Changing a nanobody against a DUF2116 family protein

The starting design is a nanobody (VHH) of 122 residues with no settled placement on its target, a DUF2116 family Zn-ribbon domain-containing protein from Flavobacteriia. All structures here are computer models, and the effects on binding are predicted from their interfaces rather than measured.

Target sequence: MSSICKNCGTVIRGRVDKKYCDDSCRSSYHNNKYGDVTRTMRSTHRLLRRNWKILSHYYNNGATEVSYGLLHSEGFIPEYVTGVIVNESTVKYRCYEYTFEIDNEGCIHIDAGYEGY

Starting nanobody: QVQLQESGGGSVQPGGSLTLSCAASGYEGLFFVIGWFRQAPGKENEGVAAILVNLGVTTYADSVKGRFTISRDNAKDTVYLRMNSLKPEDTAIYYCASKNLPNLSLGGFDYWGQGTQVTVSS

The predicted pose of the binder on its target:
């Protein structure tokens, strides 16, 4: 009894529990199956890390109220957050250990207090 | 350019129900807030409810909590205000408004619809 390569469909000689012809076929299969998700995850992480660096910079230099326009010009994209905290009419956004609110004047108010970081 | 169009206004008896619709287009970004406001004769404009459309997070004025519900459709192009247990004091012109700033306060709205009349009387 022989098995079929998951990547190319060629009959595999040898052990019936072998799933791929070789390491090249195994790598190609996994790249095709998971490549799009992995790229999306990587892209998302870069945006989250950029937001984190921007918040970290301003918070740690004591500038905890900063215009959105300024942060945006530095690459801040507030849609990329790790959490949303909702209380009645208040919405706070979380980027790891930092939280921020955006007021009606377009000012971002930065705080820190996220345990576990 | 943001465009907002209200519909669904009309006359009802006290205790009745109406649903207002706000068709929104031309907005940019993922965080778009739509709110409902009202102005009764001789009174100032009053915030009623708001929704952060992409997240579905809502807020309400105390005067309408438990009676009104703001919601959105699946395509997020239309926001609704379902008004139950209507009272004569709910009589007003109702306006749909929007802002790009992602907070739920009932202020700082930049774009406004034309208004739709709601009348609650016998």
């Amino acid at each position: 009894m022989s098995s079929i390569c998951k990547n190319c469909g060629t009959v595999i000689r040898g052990r019936v529990d072998k799933k791929y012809c070789d390491d090249s076929c195994r790598s190609s299969y996994h790249n095709n199956k998971y490549g799009d998700v992995t790229r999306t995850m990587r892209s998302t992480h870069r945006l989250l890390r950029r937001n984190w660096k921007i918040l970290s910079h301003y918070y740690n230099n004591g500038a905890t109220e900063v215009s959105y326009g300024l942060l945006h010009s530095e690459g801040f994209i507030p849609e990329y957050v790790t959490g949303v905290i909702v209380n009645e009419s208040t919405v706070k956004y979380r980027c790891y250990e930092y939280t921020f609110e955006i007021d009606n004047e377009g000012c971002i108010h930065i705080d820190a207090g996220y345990e576990g970081y | 350019q943001v465009q907002l169009q209200e519909s669904g206004g009309g006359s009802v008896q006290p205790g009745g129900s109406l649903t207002l619709s706000c068709a929104a287009s031309g907005y940019e970004g993922l965080f778009f807030v739509i709110g409902w406001f009202r102005q009764a004769p001789g009174k100032e404009n009053e915030g009623v409810a708001a929704i952060l459309v992409n997240l579905g997070v809502t807020t309400y004025a105390d005067s309408v909590k438990g009676r009104f519900t703001i919601s959105r459709d699946n395509a997020k192009d239309t926001v609704y205000l379902r008004m139950n247990s209507l009272k004569p004091e709910d009589t007003a012109i109702y306006y749909c408004a929007s802002k790009n700033l992602p907070n739920l306060s009932l202020g700082g709205f930049d774009y406004w619809g034309q208004g739709t009349q709601v009348t609650v009387s016998s």

Numbering runs sequentially along each chain, and CDR1, CDR2 and CDR3 are the nanobody's binding loops. Each variant is made from, and compared with, the best design so far, called the incumbent.

Problem: Binder glycine 108, in CDR3, has no reliably assigned partner. After changing glycine 108 to aspartate, does binding go down?

Solution: No, predicted binding stays about level, and the starting design remains the incumbent. The added negative charge leaves the placement uncertain.

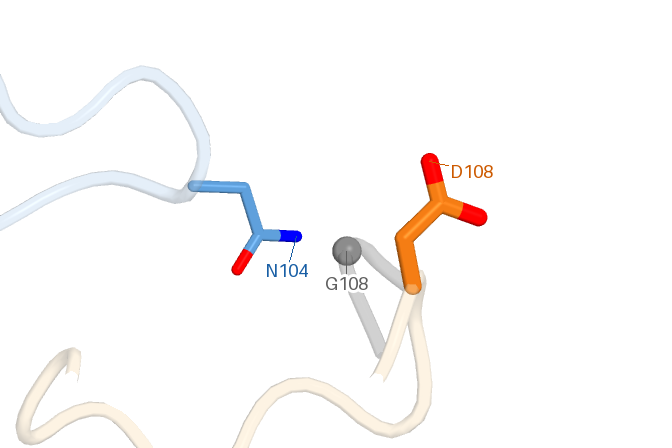
Glycine 108 to aspartate near target Asn104, with the old residue gray, the new one orange and target residues blue. Each close-up shows one of several predicted models, with close polar atoms joined by dashes; the text goes by what most predictions agree on, which may be fewer bonds.

Problem: Only variants that improve binding are worth keeping. Does asparagine 54 to arginine, at a CDR2 position with no established contact, qualify?

Solution: It doesn't; computed binding is essentially flat, and the change is dropped. The longer, positive side chain has no identifiable partner in this unsettled complex.

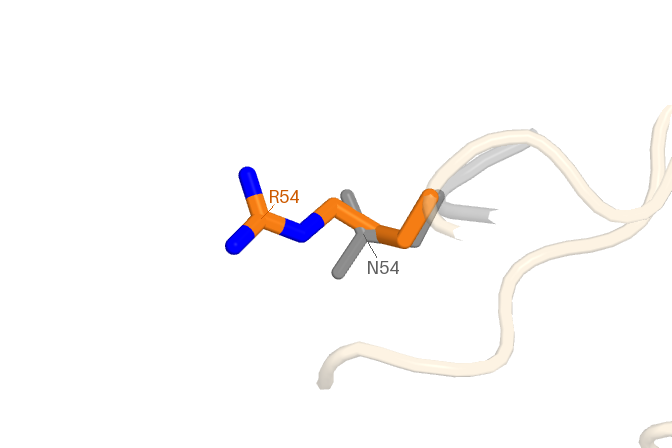
Asparagine 54 to arginine, with no target residue near enough to draw.

Problem: The contacts of binder Leu104, in CDR3, are uncertain. Does leucine 104 to glycine improve, impair or maintain binding?

Solution: It is predicted to impair binding and is set aside. Glycine removes a hydrophobic side chain and loosens the backbone. Either could matter, but the placement is too doubtful to tell.

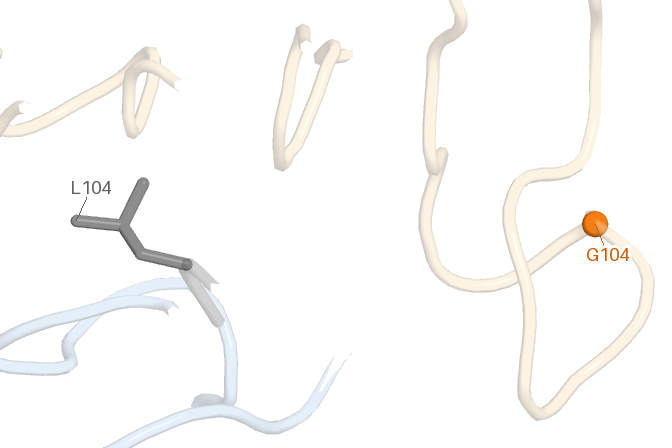
Leucine 104 to glycine, with the old binder laid onto the new pose and no target residue close enough to show.

Problem: Binder Pro102, also in CDR3, has no dependable contacts. After changing proline 102 to alanine, does binding go down?

Solution: Yes, modelled binding goes down, so proline stays. No contact explains this, though proline's ring restricts the backbone and alanine may alter the loop's shape.

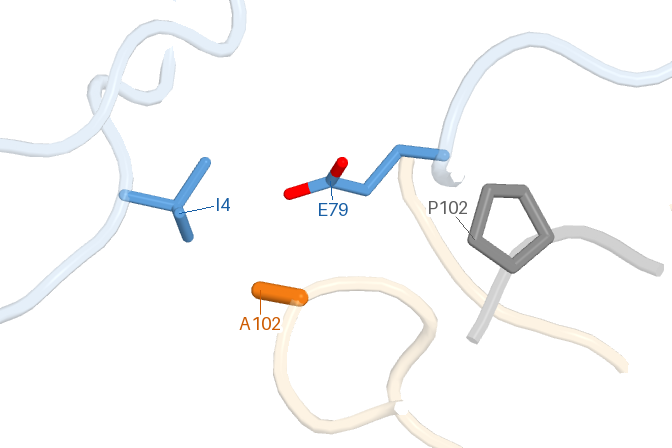
Proline 102 to alanine near target Ile4 and Glu79, with the old binder overlaid on the new pose.

Problem: Binder Phe31 lies in CDR1, its partners undetermined. Does phenylalanine 31 to histidine qualify as an improvement?

Solution: It doesn't; expected binding is about the same, and phenylalanine stays. The smaller, more polar ring leaves the nanobody without a clear seat.

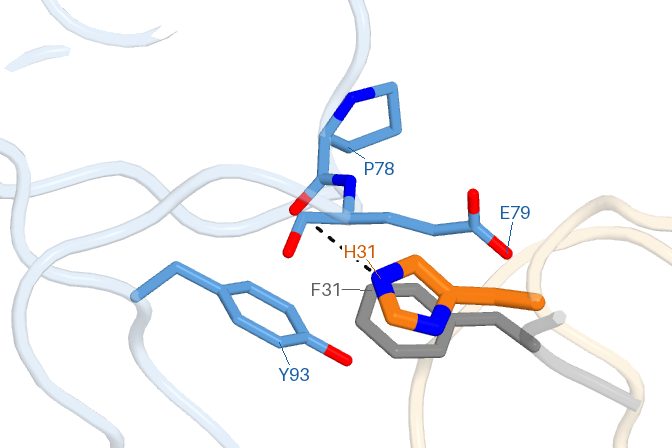
Phenylalanine 31 to histidine beside target Pro78, Glu79 and Tyr93.

Problem: Proline 102 to leucine puts a larger hydrophobic side chain in the unplaced CDR3. Is binding improved, impaired or maintained?

Solution: The prediction is that it is impaired, and the incumbent stands. The pose remains uncertain, and extra bulk apparently does not make up for the proline.

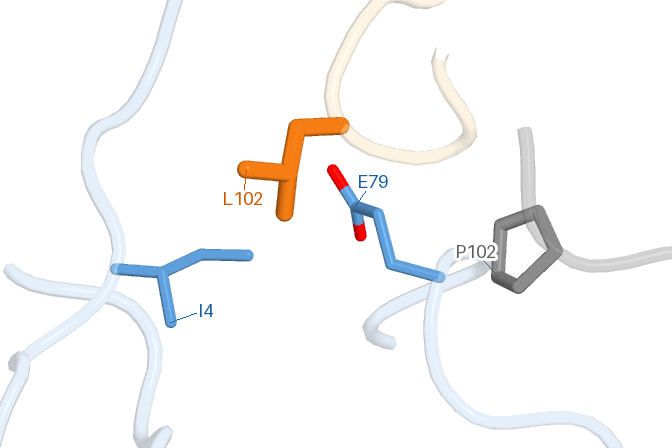
Proline 102 to leucine near target Ile4 and Glu79, with the old binder overlaid on the new pose.

Problem: Phenylalanine 31 to leucine is combined with proline 102 to leucine, neither original residue having a firm contact. Does binding fall?

Solution: Yes, it is computed to fall, and both changes are dropped. There is no reliable interface to inspect. Leu102 is unfavorable alone, so the loss cannot be pinned on Leu31.

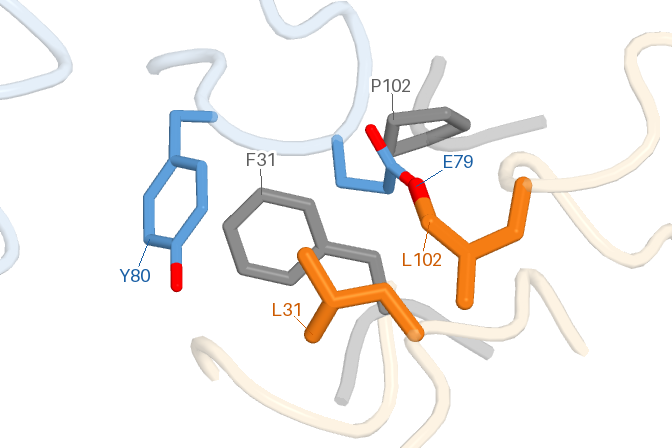
Phenylalanine 31 to leucine and proline 102 to leucine, overlaid near target Glu79 and Tyr80.

Problem: Two CDR3 neighbors with unresolved contacts change together, proline 102 to glycine and asparagine 103 to tyrosine. Does the pair earn a place?

Solution: It doesn't; predicted binding goes down. Backbone freedom and a bulky aromatic ring arrive together, and the unsettled model cannot separate their effects.

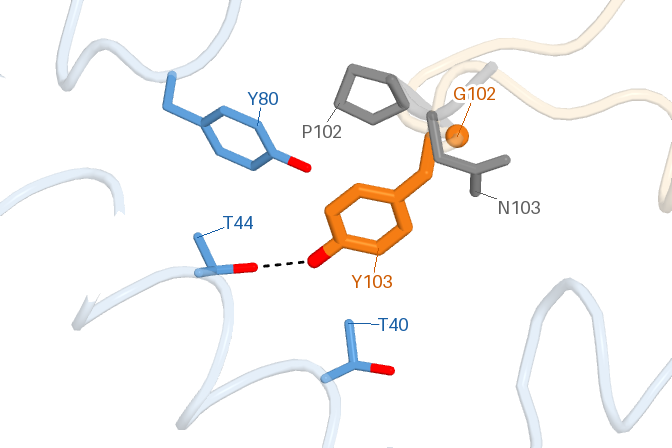
Proline 102 to glycine and asparagine 103 to tyrosine, overlaid near target Thr40, Thr44 and Tyr80.

Problem: With the proline's partners still unknown, does proline 102 to serine improve, impair or maintain binding?

Solution: It is expected to impair binding and is not kept. A small polar residue joins alanine and leucine in falling short here, which may reflect loop shape, although no trustworthy contacts support that.

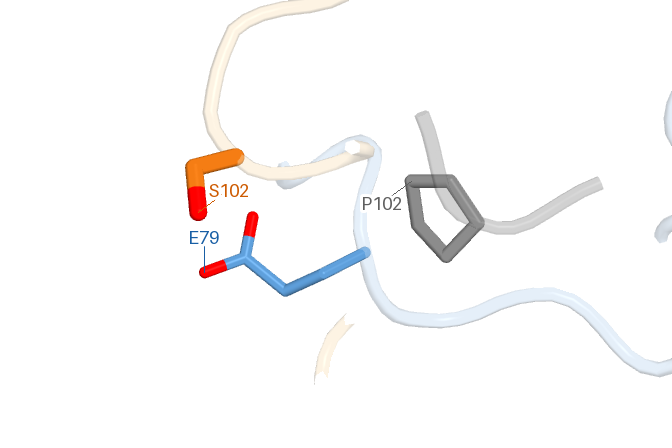
Proline 102 to serine near target Glu79, with the old binder overlaid on the new pose.

Problem: Proline 102 to phenylalanine comes with leucine 104 to glutamate, both at CDR3 positions without defined partners. Does binding go down?

Solution: Yes, it goes down in the prediction, and the starting design remains the incumbent. The loop gains an aromatic ring and a negative charge but no stable placement, so the cause is unresolved.

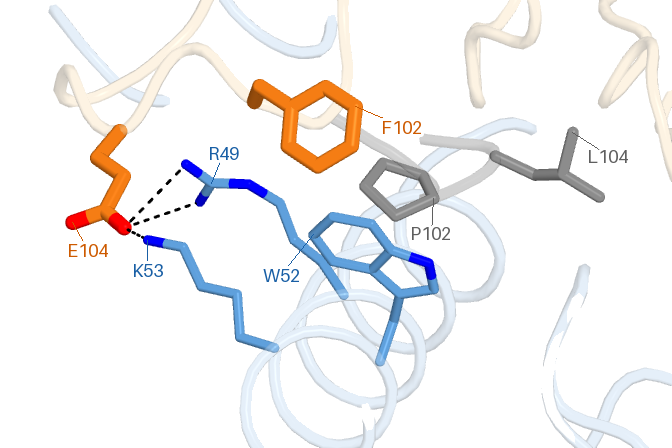
Proline 102 to phenylalanine and leucine 104 to glutamate, overlaid near target Arg49, Trp52 and Lys53.

Problem: Binder Ser105, in CDR3, has no contact that can be trusted. Does serine 105 to glutamine qualify for keeping?

Solution: It qualifies; predicted binding goes up, and this variant becomes the incumbent. The nanobody now has a defined pose, with Gln105 hydrogen bonding to target Asn104. Glutamine reaches farther than serine, and its amide can both donate and accept hydrogen bonds, which plausibly suits the amide on this target loop.

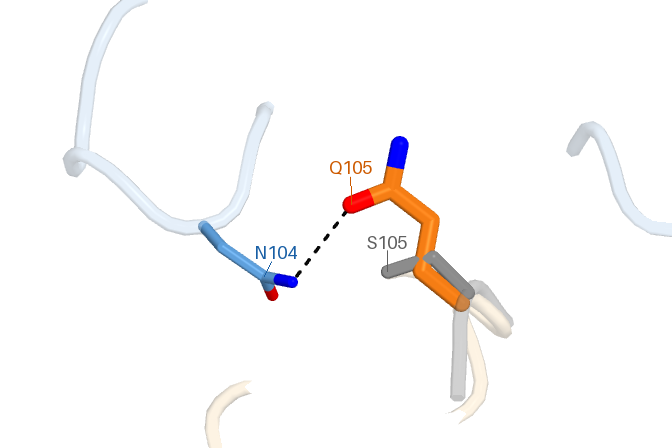
Serine 105 to glutamine beside target Asn104.

Problem: In the incumbent, Leu30 of CDR1 rests against target Glu79. Binder Pro102 lies against target Ile102 and makes a backbone hydrogen bond to target Tyr93. Do leucine 30 to phenylalanine and proline 102 to glycine together improve, impair or maintain binding?

Solution: They are predicted to improve it greatly, and both join Gln105 in the new incumbent. Phe30 spreads across target Pro78, Glu79 and Tyr93, while Gly102 only grazes target Ile102, Asp103 and Asn104. Binder Phe31 leaves target Glu79 and gains target Tyr68, Ile102 and Ile108. Meanwhile, target Asn104 loses its contact with binder Leu101 and a hydrogen bond from binder Asn103.

The likely benefit is that two adjacent aromatic rings now cover a largely hydrophobic patch, outweighing the lost contacts. Glycine may let CDR3 accommodate this, but neither change is tested alone, so the credit belongs to the pair.

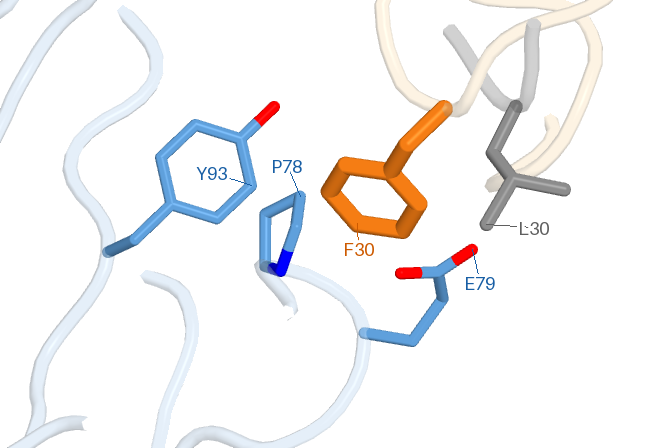
Leucine 30 to phenylalanine near target Pro78, Glu79 and Tyr93, with the old binder overlaid on the new pose.

Problem: Binder Leu52, in CDR2, just brushes target Tyr93, while binder Leu104 sits against target Ser89 and Val91. After leucine 52 to glycine and leucine 104 to serine, does binding go down?

Solution: Yes, computed binding drops sharply, and the incumbent stays. The variant no longer has a dependable pose. Losing hydrophobic cover over target Val91 is a plausible cause, consistent with the earlier loss from glycine at binder position 104, but removing Leu52 may also undermine CDR2.

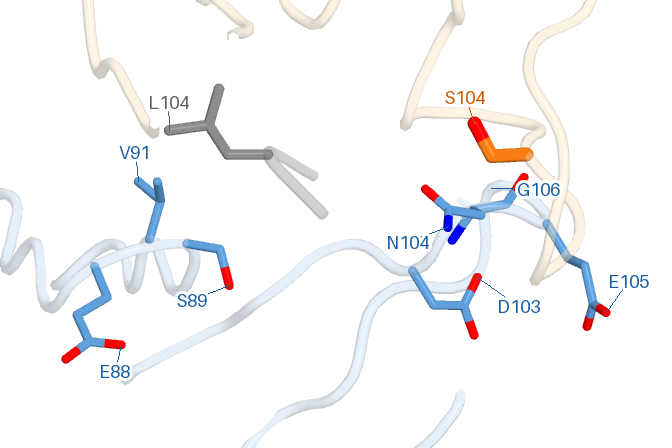
Leucine 104 to serine, with the variant laid onto the earlier pose, near target residues including Glu88, Ser89, Val91 and Asn104.

Problem: Binder Ile34, in CDR1, makes no consistent contact with the target. Does isoleucine 34 to valine count as an improvement?

Solution: It doesn't; modelled binding goes down, and isoleucine stays. Val34 has no regular target partner either, but contacts shift elsewhere. Binder Leu101 regains its contact with target Asn104, binder Asn103 regains its hydrogen bond to that residue, and the Gly102 backbone bonds to target Tyr93. In exchange, binder Phe31, Leu55 and Lys99 lose their packing against target Ile108, Tyr93 and Asn104, respectively. Ile34 may support the loops from behind, and the added hydrogen bonds apparently do not repay the lost packing.

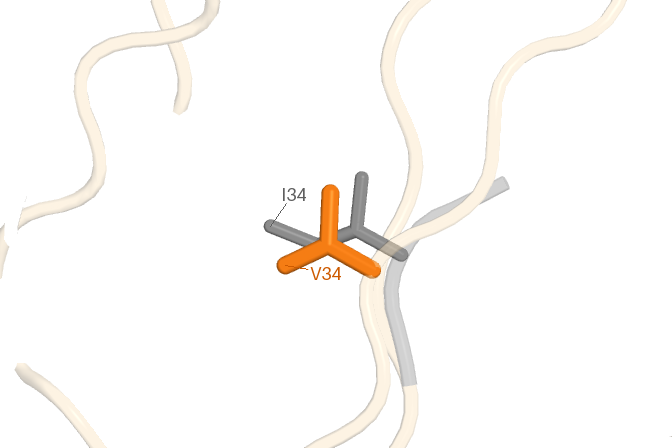
Isoleucine 34 to valine, with no target residue near enough to draw.

Problem: Binder Thr59, in CDR2, leans on target Ser89. Does threonine 59 to lysine improve, impair or maintain binding?

Solution: It is expected to impair binding, so threonine is retained. Lys59 still touches target Ser89, but binder Leu104 no longer does. No salt bridge forms with the neighboring target Glu88, so the long side chain may disturb the local fit without its charge finding a partner.

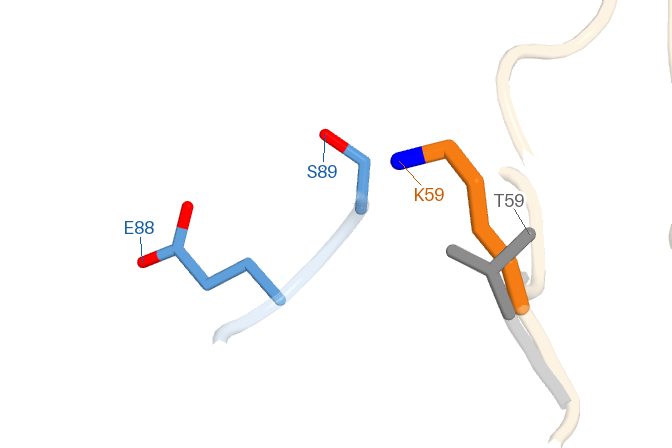
Threonine 59 to lysine beside target Glu88 and Ser89.

Problem: In the present incumbent, Asn54 of CDR2 has no lasting contact with the target. After changing asparagine 54 to arginine in this setting, does binding go down?

Solution: No, predicted binding goes up instead, and this variant becomes the incumbent. Arg54 lies along target Glu79 and forms a salt bridge with it, probably because it has the reach and positive charge that asparagine lacks. The same change is neutral in the starting design, which suggests that the charge helps only once the rest of the interface holds it near its partner.

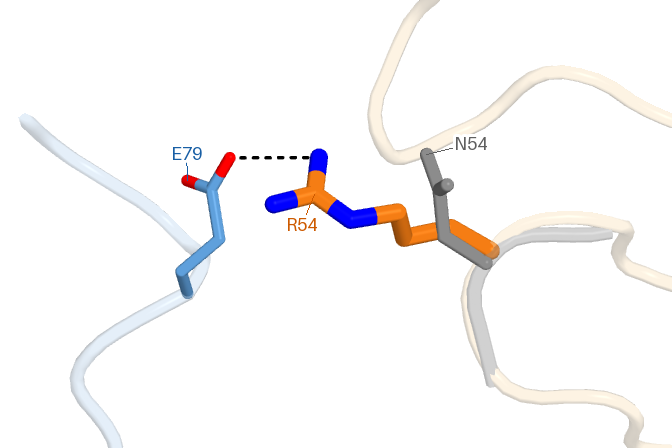
Asparagine 54 to arginine beside target Glu79.

Problem: Binder Phe31, in CDR1, nestles among target Tyr68, Pro78, Tyr93, Ile102 and Ile108. Does phenylalanine 31 to serine qualify for keeping?

Solution: It doesn't; computed binding falls steeply, and the nanobody loses its defined placement. A small polar serine probably cannot fill the hydrophobic space that the ring occupies. Histidine's earlier neutral result is compatible with this, since it keeps a ring and is tested in a design with no settled pose to lose.

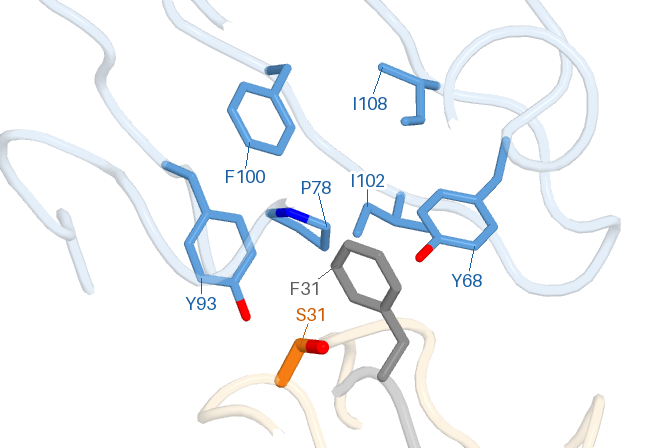
Phenylalanine 31 to serine among target Tyr68, Pro78, Tyr93, Phe100, Ile102 and Ile108.

The best design overall carries leucine 30 to phenylalanine, asparagine 54 to arginine, proline 102 to glycine and serine 105 to glutamine. It is predicted to bind far better than the starting design, and its interface is modelled with confidence.

Final nanobody: QVQLQESGGGSVQPGGSLTLSCAASGYEGFFFVIGWFRQAPGKENEGVAAILVRLGVTTYADSVKGRFTISRDNAKDTVYLRMNSLKPEDTAIYYCASKNLGNLQLGGFDYWGQGTQVTVSS

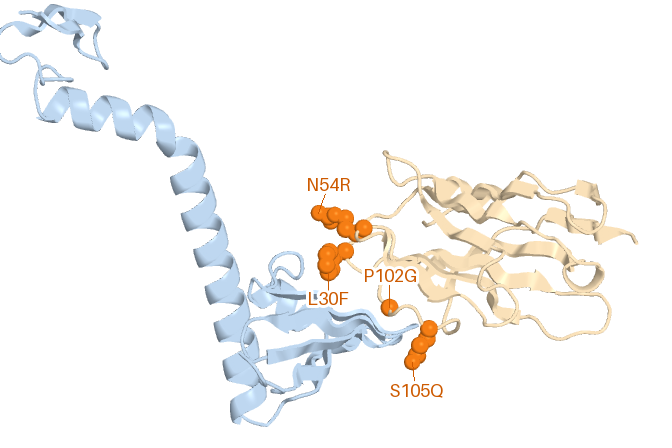
The whole final complex, with the target pale blue, the binder pale orange and the side chains that differ from the start as orange spheres.

Against this target, the predictions favor an aromatic center. Binder Phe30 covers target Pro78, Glu79 and Tyr93, and binder Phe31 extends that packing to target Tyr68, Ile102 and Ile108. Aliphatic side chains surround them, with binder Leu55 on target Tyr93, Val57 on target Val86, Leu101 on target Tyr68, Ile102 and Gly106, and Leu104 on target Ser89 and Val91.

On the target's loops, they favor matched polar partners. Binder Arg54 pairs with target Glu79, and framework Lys65, though never varied, pairs with target Glu88. Target Asn104 takes hydrogen bonds from binder Lys99 and the backbones of binder Asn103 and Gly107. Glutamine is favored at binder position 105, although its initial hydrogen bond is not among the final contacts.

The predictions argue against serine at binder position 31, stripping the side chain from Leu104, shortening Ile34 or putting lysine in place of Thr59. Replacing binder Pro102 is favored only as glycine together with Phe30, in a design that already carries Gln105.